How do you cover a patch of β-sheet where hydrophobic side chains sit among histidines and threonines, with polar and charged loops around the edge? A binder has to bury the greasy parts without leaving polar groups cut off from both water and a partner. That is the problem posed by this site on uS11, a protein of the small ribosomal subunit.

The target sequence is: MAKTNNAKTVSTSEKKRKQKKFNIQKAQAHIHASFNNTIITITNEKGEAITWSSGGALGYKGSKKSTPFVAQQAAASCAKILKDYGVQEISIFVKGLGPGREAAIRGIQGTGLAVLSIKDVTSAPHNGCRAPRAPRK

The starting design, an 84-residue minibinder that faces the target with its second and third helices, is: SPYEAMLRREIQEGLRRGEELLEEMKEIGAPDSTVAIARELYNDGRNMVEAGEDSLENQLDYVQIVVKVLEEMVRLRKAKNASQ

Modelled complex:
């Protein structure tokens, strides 16, 4: 829409009404990647959920919803929504060792959001005792 | 089989856990919109189990991820509450 002749005021008032539904400068992406499924959840810094995606949410059925291709698509879908909300920066938290793990990270990175950090929060077992039978590494 | 019975038990335990987490999310003051998103995710897991089209292993895997996501939402909300 062109301006209405009131120079600065026209552009500013339209922006304020339409662009400020969500004023989120930074967001968090939480990726959970198991062998069979990858789920991506987006929150703001306060931990409030903004959106989520998975292979099922994209309409893939039944079979391998955790393939790297599907995981990348799910991550890109979330990132597009974030860009619509005006998000500029994102921190990524990843859990799990499934095949969609790196693909989801790349899907977010490929959308042009500034990735502030990528933190692998895949925990070692917290059994309370030393794990003499520690997972193979 | 005993193996299948174990998988079904773990799936049901996960669904019960998910409902507990949804209730906890309300108790700790999560916004209605966040609870709604969490419930959509939980229902997606429940619907996968009820449809029965995937193997029991895939059903359990999906439910376990849903539970982990819900646990993270609760943990993040609690951390924010504690910092305020």

None of these binders has been made or tested, so every structure and binding effect here is a prediction. Each round is compared with the parent sequence, meaning the best design up to that point.

Round 1 is D61L/V69K, both on helix 3. The binder's Asp61 hydrogen bonds to the target's Ser34 and Asn37, and Val69 rests against target His32. The predicted result for binding is a large loss relative to the parent sequence. No reliable complex emerges. Leucine cannot make the aspartate's hydrogen bonds and lysine brings a long, charged chain to the sheet, so either could be responsible.

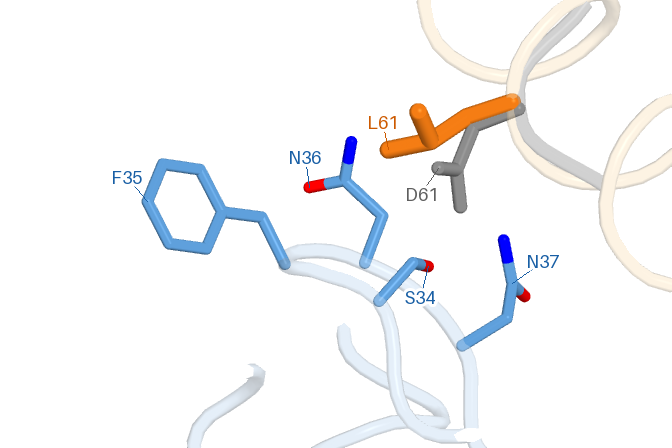
D61L is overlaid on the parent pose near target Ser34 and Asn37, with the old side chain gray, the new one orange and target residues blue. In every panel, a dashed line is a polar contact in that particular model; the text counts only contacts that most of the models share.

Round 2 is V69S/E72D, again on helix 3, where Val69 touches target His32 and Glu72 forms a salt bridge with target Lys95. When you put these into the binder, predicted affinity rises, and the variant becomes the parent sequence. Ser69 only grazes the sheet, while Asp72 keeps the salt bridge and adds a hydrogen bond to His32. Binder Met73 also gains contact with target Ala49. The shorter side chains may let the helix sit more snugly, though their effects cannot be separated.

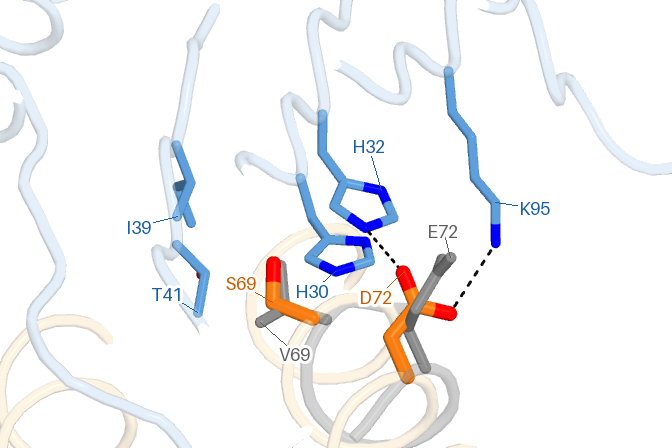
V69S/E72D is shown with target His32, Ile39, Thr41 and Lys95.

Round 3 is T34I/S69H. Thr34 on helix 2 brushes target Glu48 and Ala49, and binder Ser69 lightly touches target His32, Ile39 and Thr41. The model estimates that the pair sharply diminishes binding, and it finds no dependable placement for the binder. Both changes add bulk, so my guess is that light contact here does not mean spare room.

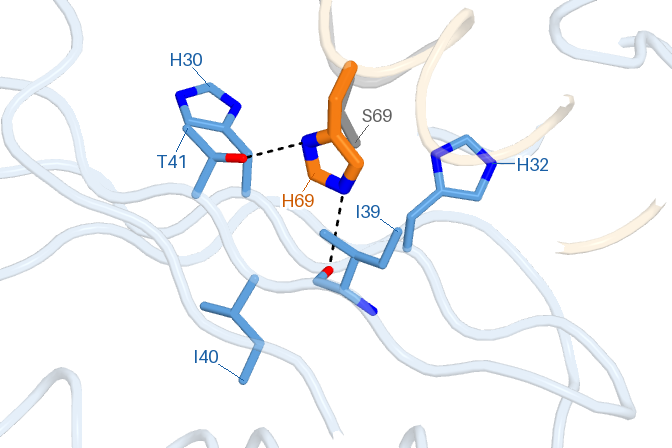
S69H is shown with target His30, His32, Ile39 and Thr41.

Round 4 is E40I/I65H. Glu40 on helix 2 lies against target Trp52, and Ile65 on helix 3 covers target Asn37, Thr38 and Ile39. Should the binder carry both changes, its affinity is expected to fall steeply. The complex is too uncertain to read contacts from. A polar ring may be a poor substitute for isoleucine against Ile39, but E40I could contribute too.

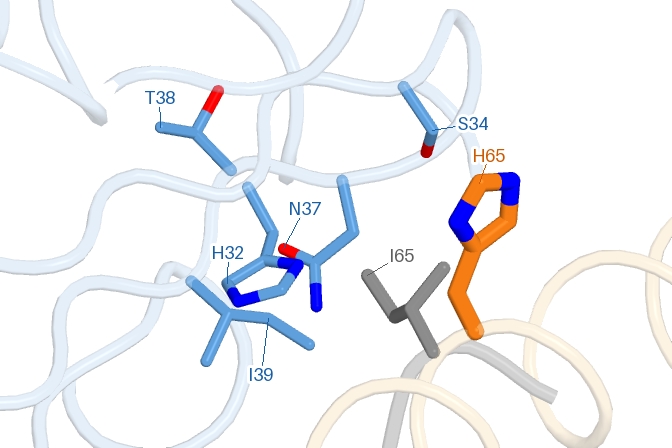
I65H is shown with target His32, Asn37, Thr38 and Ile39.

Round 5 is L41P. This helix 2 leucine contacts both Ile39 and Trp52 of the target. Once proline is introduced, the design becomes a much weaker binder in the model. Pro41 still touches both residues, but the binder adopts a different pose. Proline lacks the amide hydrogen that a helix uses for its backbone bonds, so a distorted helix 2 is a plausible cause.

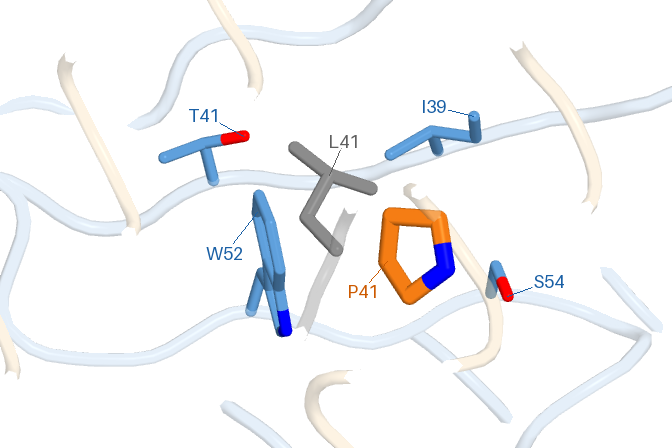
L41P is shown with target Ile39 and Trp52.

Round 6 is D61Q/I65Q, replacing the binder's Asp61, which bonds to target Ser34 and Asn37, and Ile65, which lies across target Asn37 through Ile39. Computed binding shows a large loss against the parent sequence. Yet Gln61 hydrogen bonds to target Asn36, and Gln65 bonds to target Ser34 and the backbone of His32 and Asn37. New hydrogen bonds are not automatically a profit, because polar groups must shed water to form them. These probably fail to make up for the lost carboxylate and hydrophobic side chain.

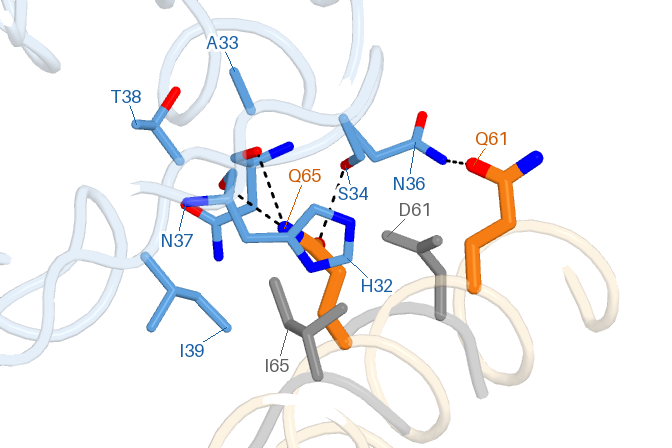
D61Q/I65Q is shown with target His32, Ser34, Asn36 and Asn37.

Round 7 is T34K/E40F on helix 2, where Thr34 skims target Glu48 and Ala49 and Glu40 leans on target Trp52. With these in the binder, predicted affinity falls a long way. You might picture a new salt bridge and an aromatic stack, but there is no trustworthy complex to support either, and the contacts leave the loss unexplained.

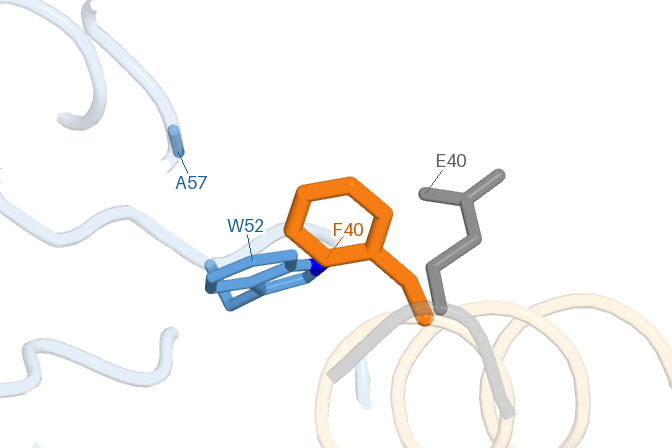
E40F is overlaid on the parent pose beside target Trp52 and Ala57.

Round 8 is T34V/V66F. Binder Thr34 is just within reach of target Glu48 and Ala49, and Val66 on helix 3 contacts target Ile39. The model estimates greatly diminished binding and cannot settle on a pose. Phenylalanine may crowd Ile39, or position 34 may need its hydroxyl, since valine is about the same size as threonine.

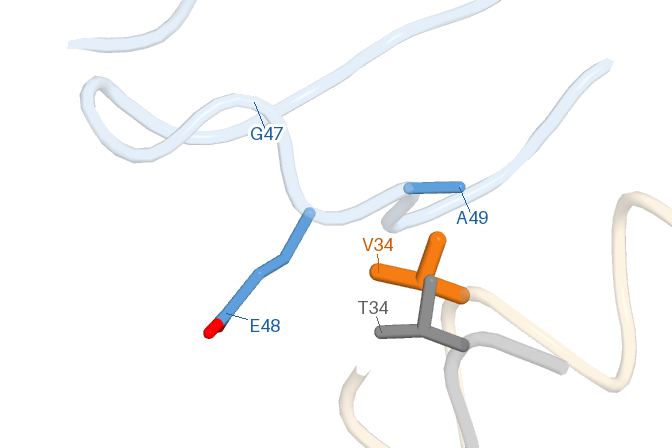
T34V is overlaid on the parent pose beside target Gly47, Glu48 and Ala49.

Round 9 is D44L/D72L. Asp44 on helix 2 touches target Trp52, while Asp72 on helix 3 engages target His32 and Lys95. If the binder carries both leucines, its predicted affinity drops heavily. No convincing docked structure results. Leucine can supply neither the hydrogen bond nor the salt bridge of Asp72, which likely accounts for some of the damage.

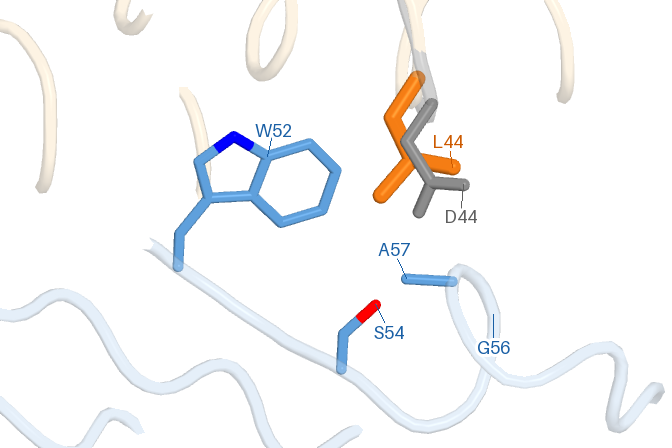
D44L is shown with target Trp52, Ser54, Gly56 and Ala57.

Round 10 is N58Y/D61G, early in helix 3. Both original residues hydrogen bond to target Asn37, and Asp61 also bonds to target Ser34. Once these changes are in, the modelled binder is far weaker, with no well-defined position on the target. It probably loses its hold on that loop, and glycine may loosen the helix as well.

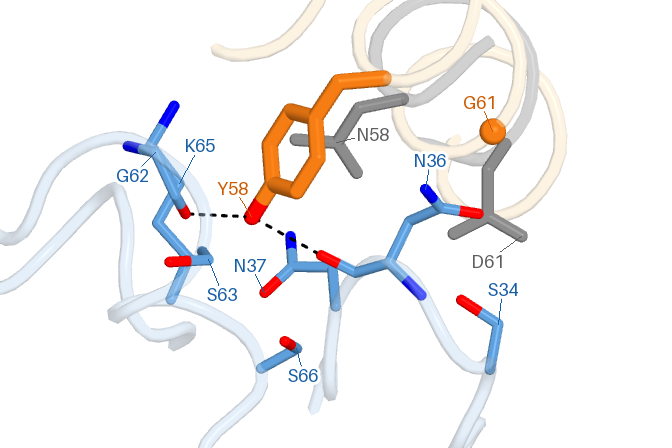
N58Y/D61G is shown with target Ser34, Asn36, Asn37 and Lys65.

Round 11 is L41T/D44V. Both helix 2 residues touch target Trp52, and Leu41 also reaches target Ile39. The binding prediction is a large loss relative to the parent sequence. The pose shifts: the binder's Thr41 keeps only Trp52, its Val44 makes little contact, and its Leu76 leaves target Gly47. Threonine looks too short to span the hydrophobic pair, and two β-branched residues may also strain the helix.

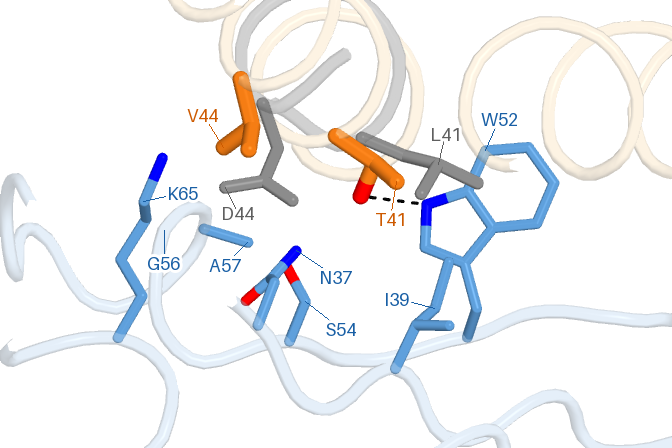
L41T/D44V is shown near target Ile39, Trp52 and Ser54, with the parent overlaid on the variant's pose.

Round 12 is D54E/M73V. Asp54, in a binder loop, forms a salt bridge with target Lys65, and Met73 on helix 3 touches target Ala49. When you make both changes, predicted affinity roughly holds, and the parent sequence stays. Glu54 keeps the salt bridge and adds a hydrogen bond to the backbone of target Gly62, while Val73 hardly reaches the target. Small gains and losses may cancel.

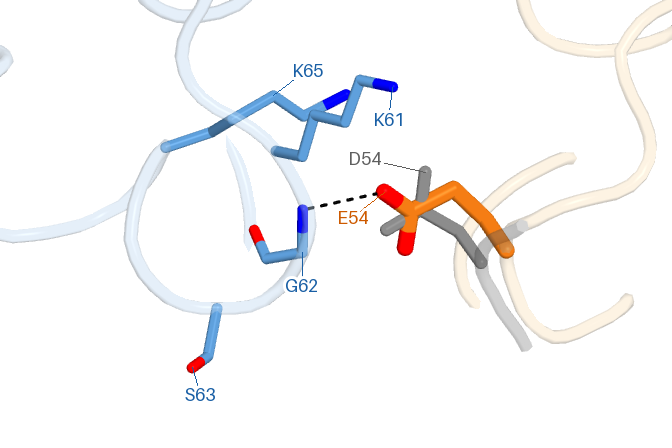
D54E is shown with target Lys61, Gly62 and Lys65.

Round 13 is L41A/K80Y. Binder Leu41 spans target Ile39 and Trp52, and Lys80, late in helix 3, lies against target Lys46. The model estimates that the combination diminishes binding. In a different pose, Ala41 retains only Trp52, while Tyr80 touches target Phe22 and bonds to the backbone of target Gln19. Losing the leucine's reach could explain the rearrangement, although a double change cannot establish that.

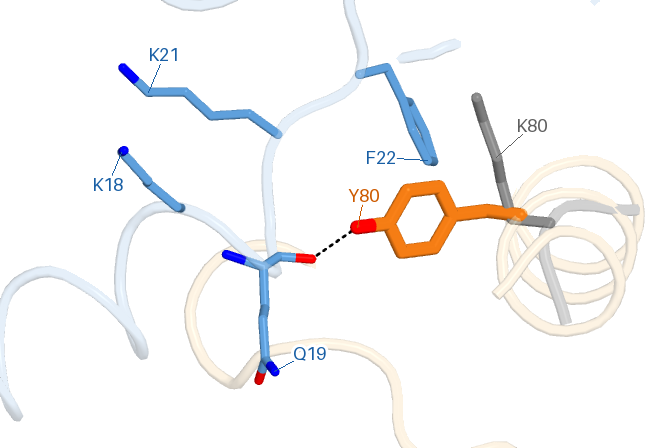
K80Y is shown near target Gln19 and Phe22, with the parent overlaid on the variant's pose.

Round 14 is I37P/L76V. Ile37 on helix 2 covers target Ala49, Ile50 and Thr51, and Leu76 on helix 3 touches target Gly47. Should the binder carry this pair, its affinity is predicted to fall. Pro37 keeps Ile50 and makes a backbone hydrogen bond to target Trp52, while Val76 contacts target Lys46 and Gly47. Reduced coverage of the strand and a proline within the helix are both likely costs.

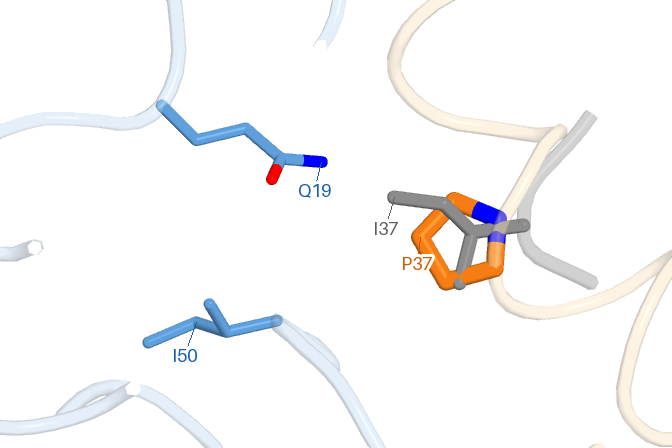
I37P is shown near target Gln19 and Ile50, with the parent overlaid on the variant's pose.

Round 15 is D44T, at the helix 2 position beside target Trp52. With threonine introduced, the modelled binder is neither appreciably tighter nor weaker, so the change is not kept. Binder Thr44 still touches Trp52, and binder Glu53 gains a salt bridge with target Lys61. The negative charge at position 44 appears dispensable.

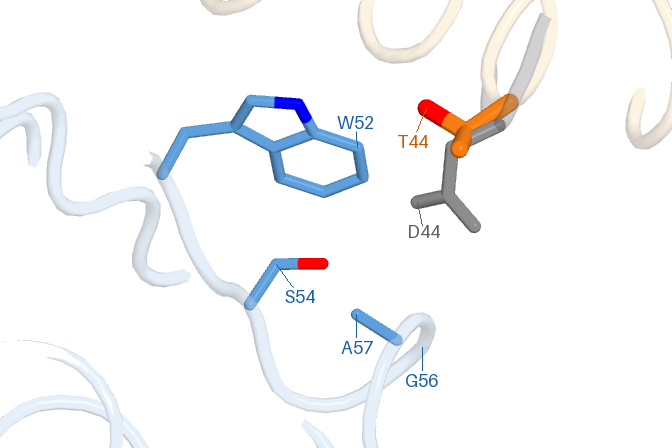
D44T is shown with target Trp52, Ser54, Gly56 and Ala57.

Round 16 is K80Y alone, replacing the binder lysine that rests against target Lys46. The predicted result is a large gain in binding, and this variant becomes the parent sequence. Tyr80 stays against Lys46, and binder Leu76 picks up target His30. The tyrosine probably removes repulsion between two positive charges while offering a flat face to the lysine's methylene groups. That points to L41A as the liability in round 13.

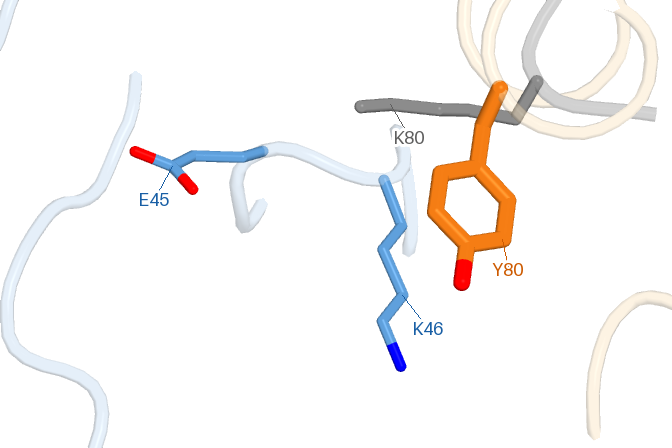
K80Y is shown with target Glu45 and Lys46.

Round 17 is D61M/Y80H, at opposite ends of helix 3. Asp61 bonds to target Ser34 and Asn37, and Tyr80 lies along target Lys46. When you put these in, computed affinity falls sharply. His80 still touches Lys46, but Met61 merely rests on target Ser34 and Phe35. The pose shifts, costing binder Asp54 its salt bridge with target Lys65 and binder Tyr62 its hydrogen bond to target Ser54. This suggests that Asp61 helps hold its neighbors in register, though losing the tyrosine may matter too.

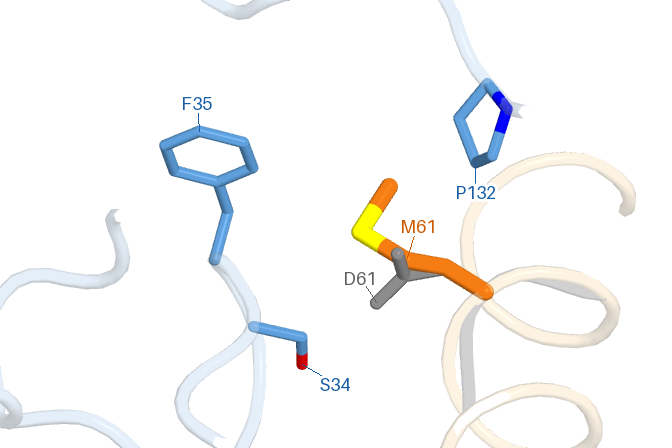
D61M is shown near target Ser34 and Phe35, with the parent overlaid on the variant's pose.

Round 18 is D44S/M73V. Binder Asp44 touches target Trp52, and binder Met73 now contacts target Thr41 and Ala49. The model estimates that the pair boosts binding, so both changes join the parent sequence. Ser44 keeps Trp52, and Val73 makes only glancing contact. Binder Leu76 moves from target Gly47 to Thr43, binder Thr34 bonds to the backbone of target Ala49, and binder Glu53 pairs with target Lys65. Smaller side chains may let the surrounding residues settle better, but neither change is tested alone.

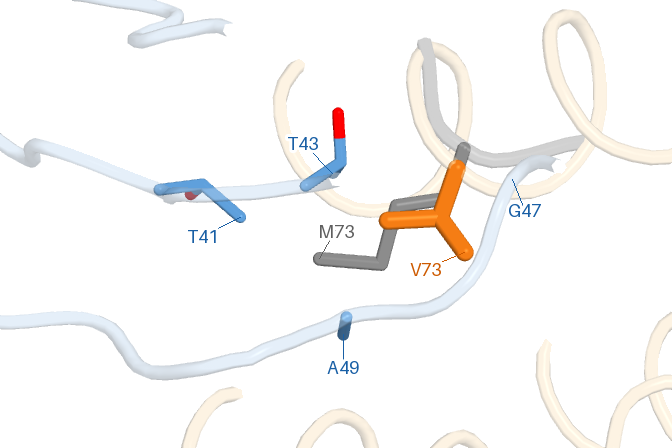
M73V is shown with target Thr41, Thr43, Gly47 and Ala49.

Round 19 is L76Y, at the helix 3 leucine lying on target His30 and Thr43. Should the binder carry tyrosine here, its affinity is expected to fall substantially. Tyr76 keeps only His30. The binder's Ile65 and Lys68 lose target His32, and its Arg77 loses a hydrogen bond to the backbone of target Lys46. Losses spread along the helix suggest that the larger ring props it away from the sheet.

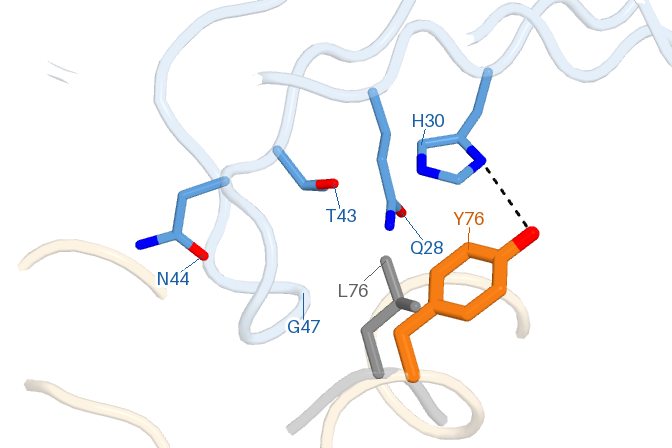
L76Y is shown with target Gln28, His30 and Thr43.

The best design overall comes from round 18. It carries D44S/V69S/E72D/M73V/K80Y and is predicted to bind far better than the start, with a confidently modelled interface.

Its sequence is: SPYEAMLRREIQEGLRRGEELLEEMKEIGAPDSTVAIARELYNSGRNMVEAGEDSLENQLDYVQIVVKSLEDVVRLRKAYNASQ

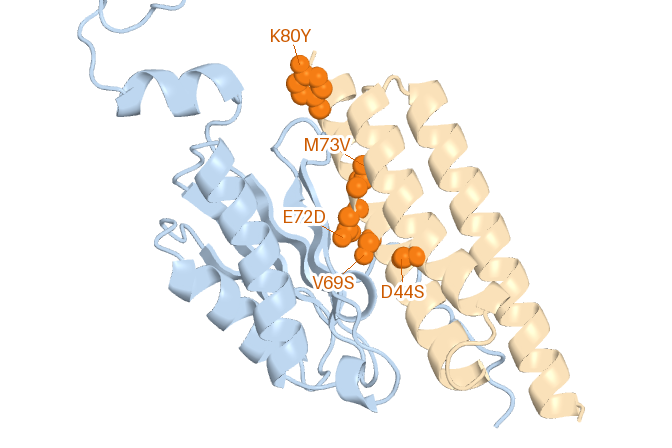
The whole final complex is shown with the target pale blue, the binder pale orange and the side chains that differ from the start as orange spheres.

For this target, the predictions favor an aliphatic center on the binder: Leu41 spanning target Ile39 and Trp52, Ile65 and Val66 on target Ile39, and Ile37 along target Ala49 through Thr51. Around it they favor short carboxylates, with binder Asp61 bonding to target Ser34 and Asn37 and binder Asp72 to target His32. Every variant that replaces either aspartate fares much worse, although each also carries a second change. Acidic residues in the binder's loop complement target Lys65.

Toward the end of helix 3, the predictions favor tyrosine over lysine at 80, against target Lys46, and leucine over tyrosine at 76, against target His30 and Thr43. Both preferences rest on single changes. Paired changes suggest keeping binder positions 44, 69 and 73 small. What the predictions discourage is proline in helix 2, a shorter side chain at 41, polar replacements at 65, and extra bulk where helix 3 lies across the sheet.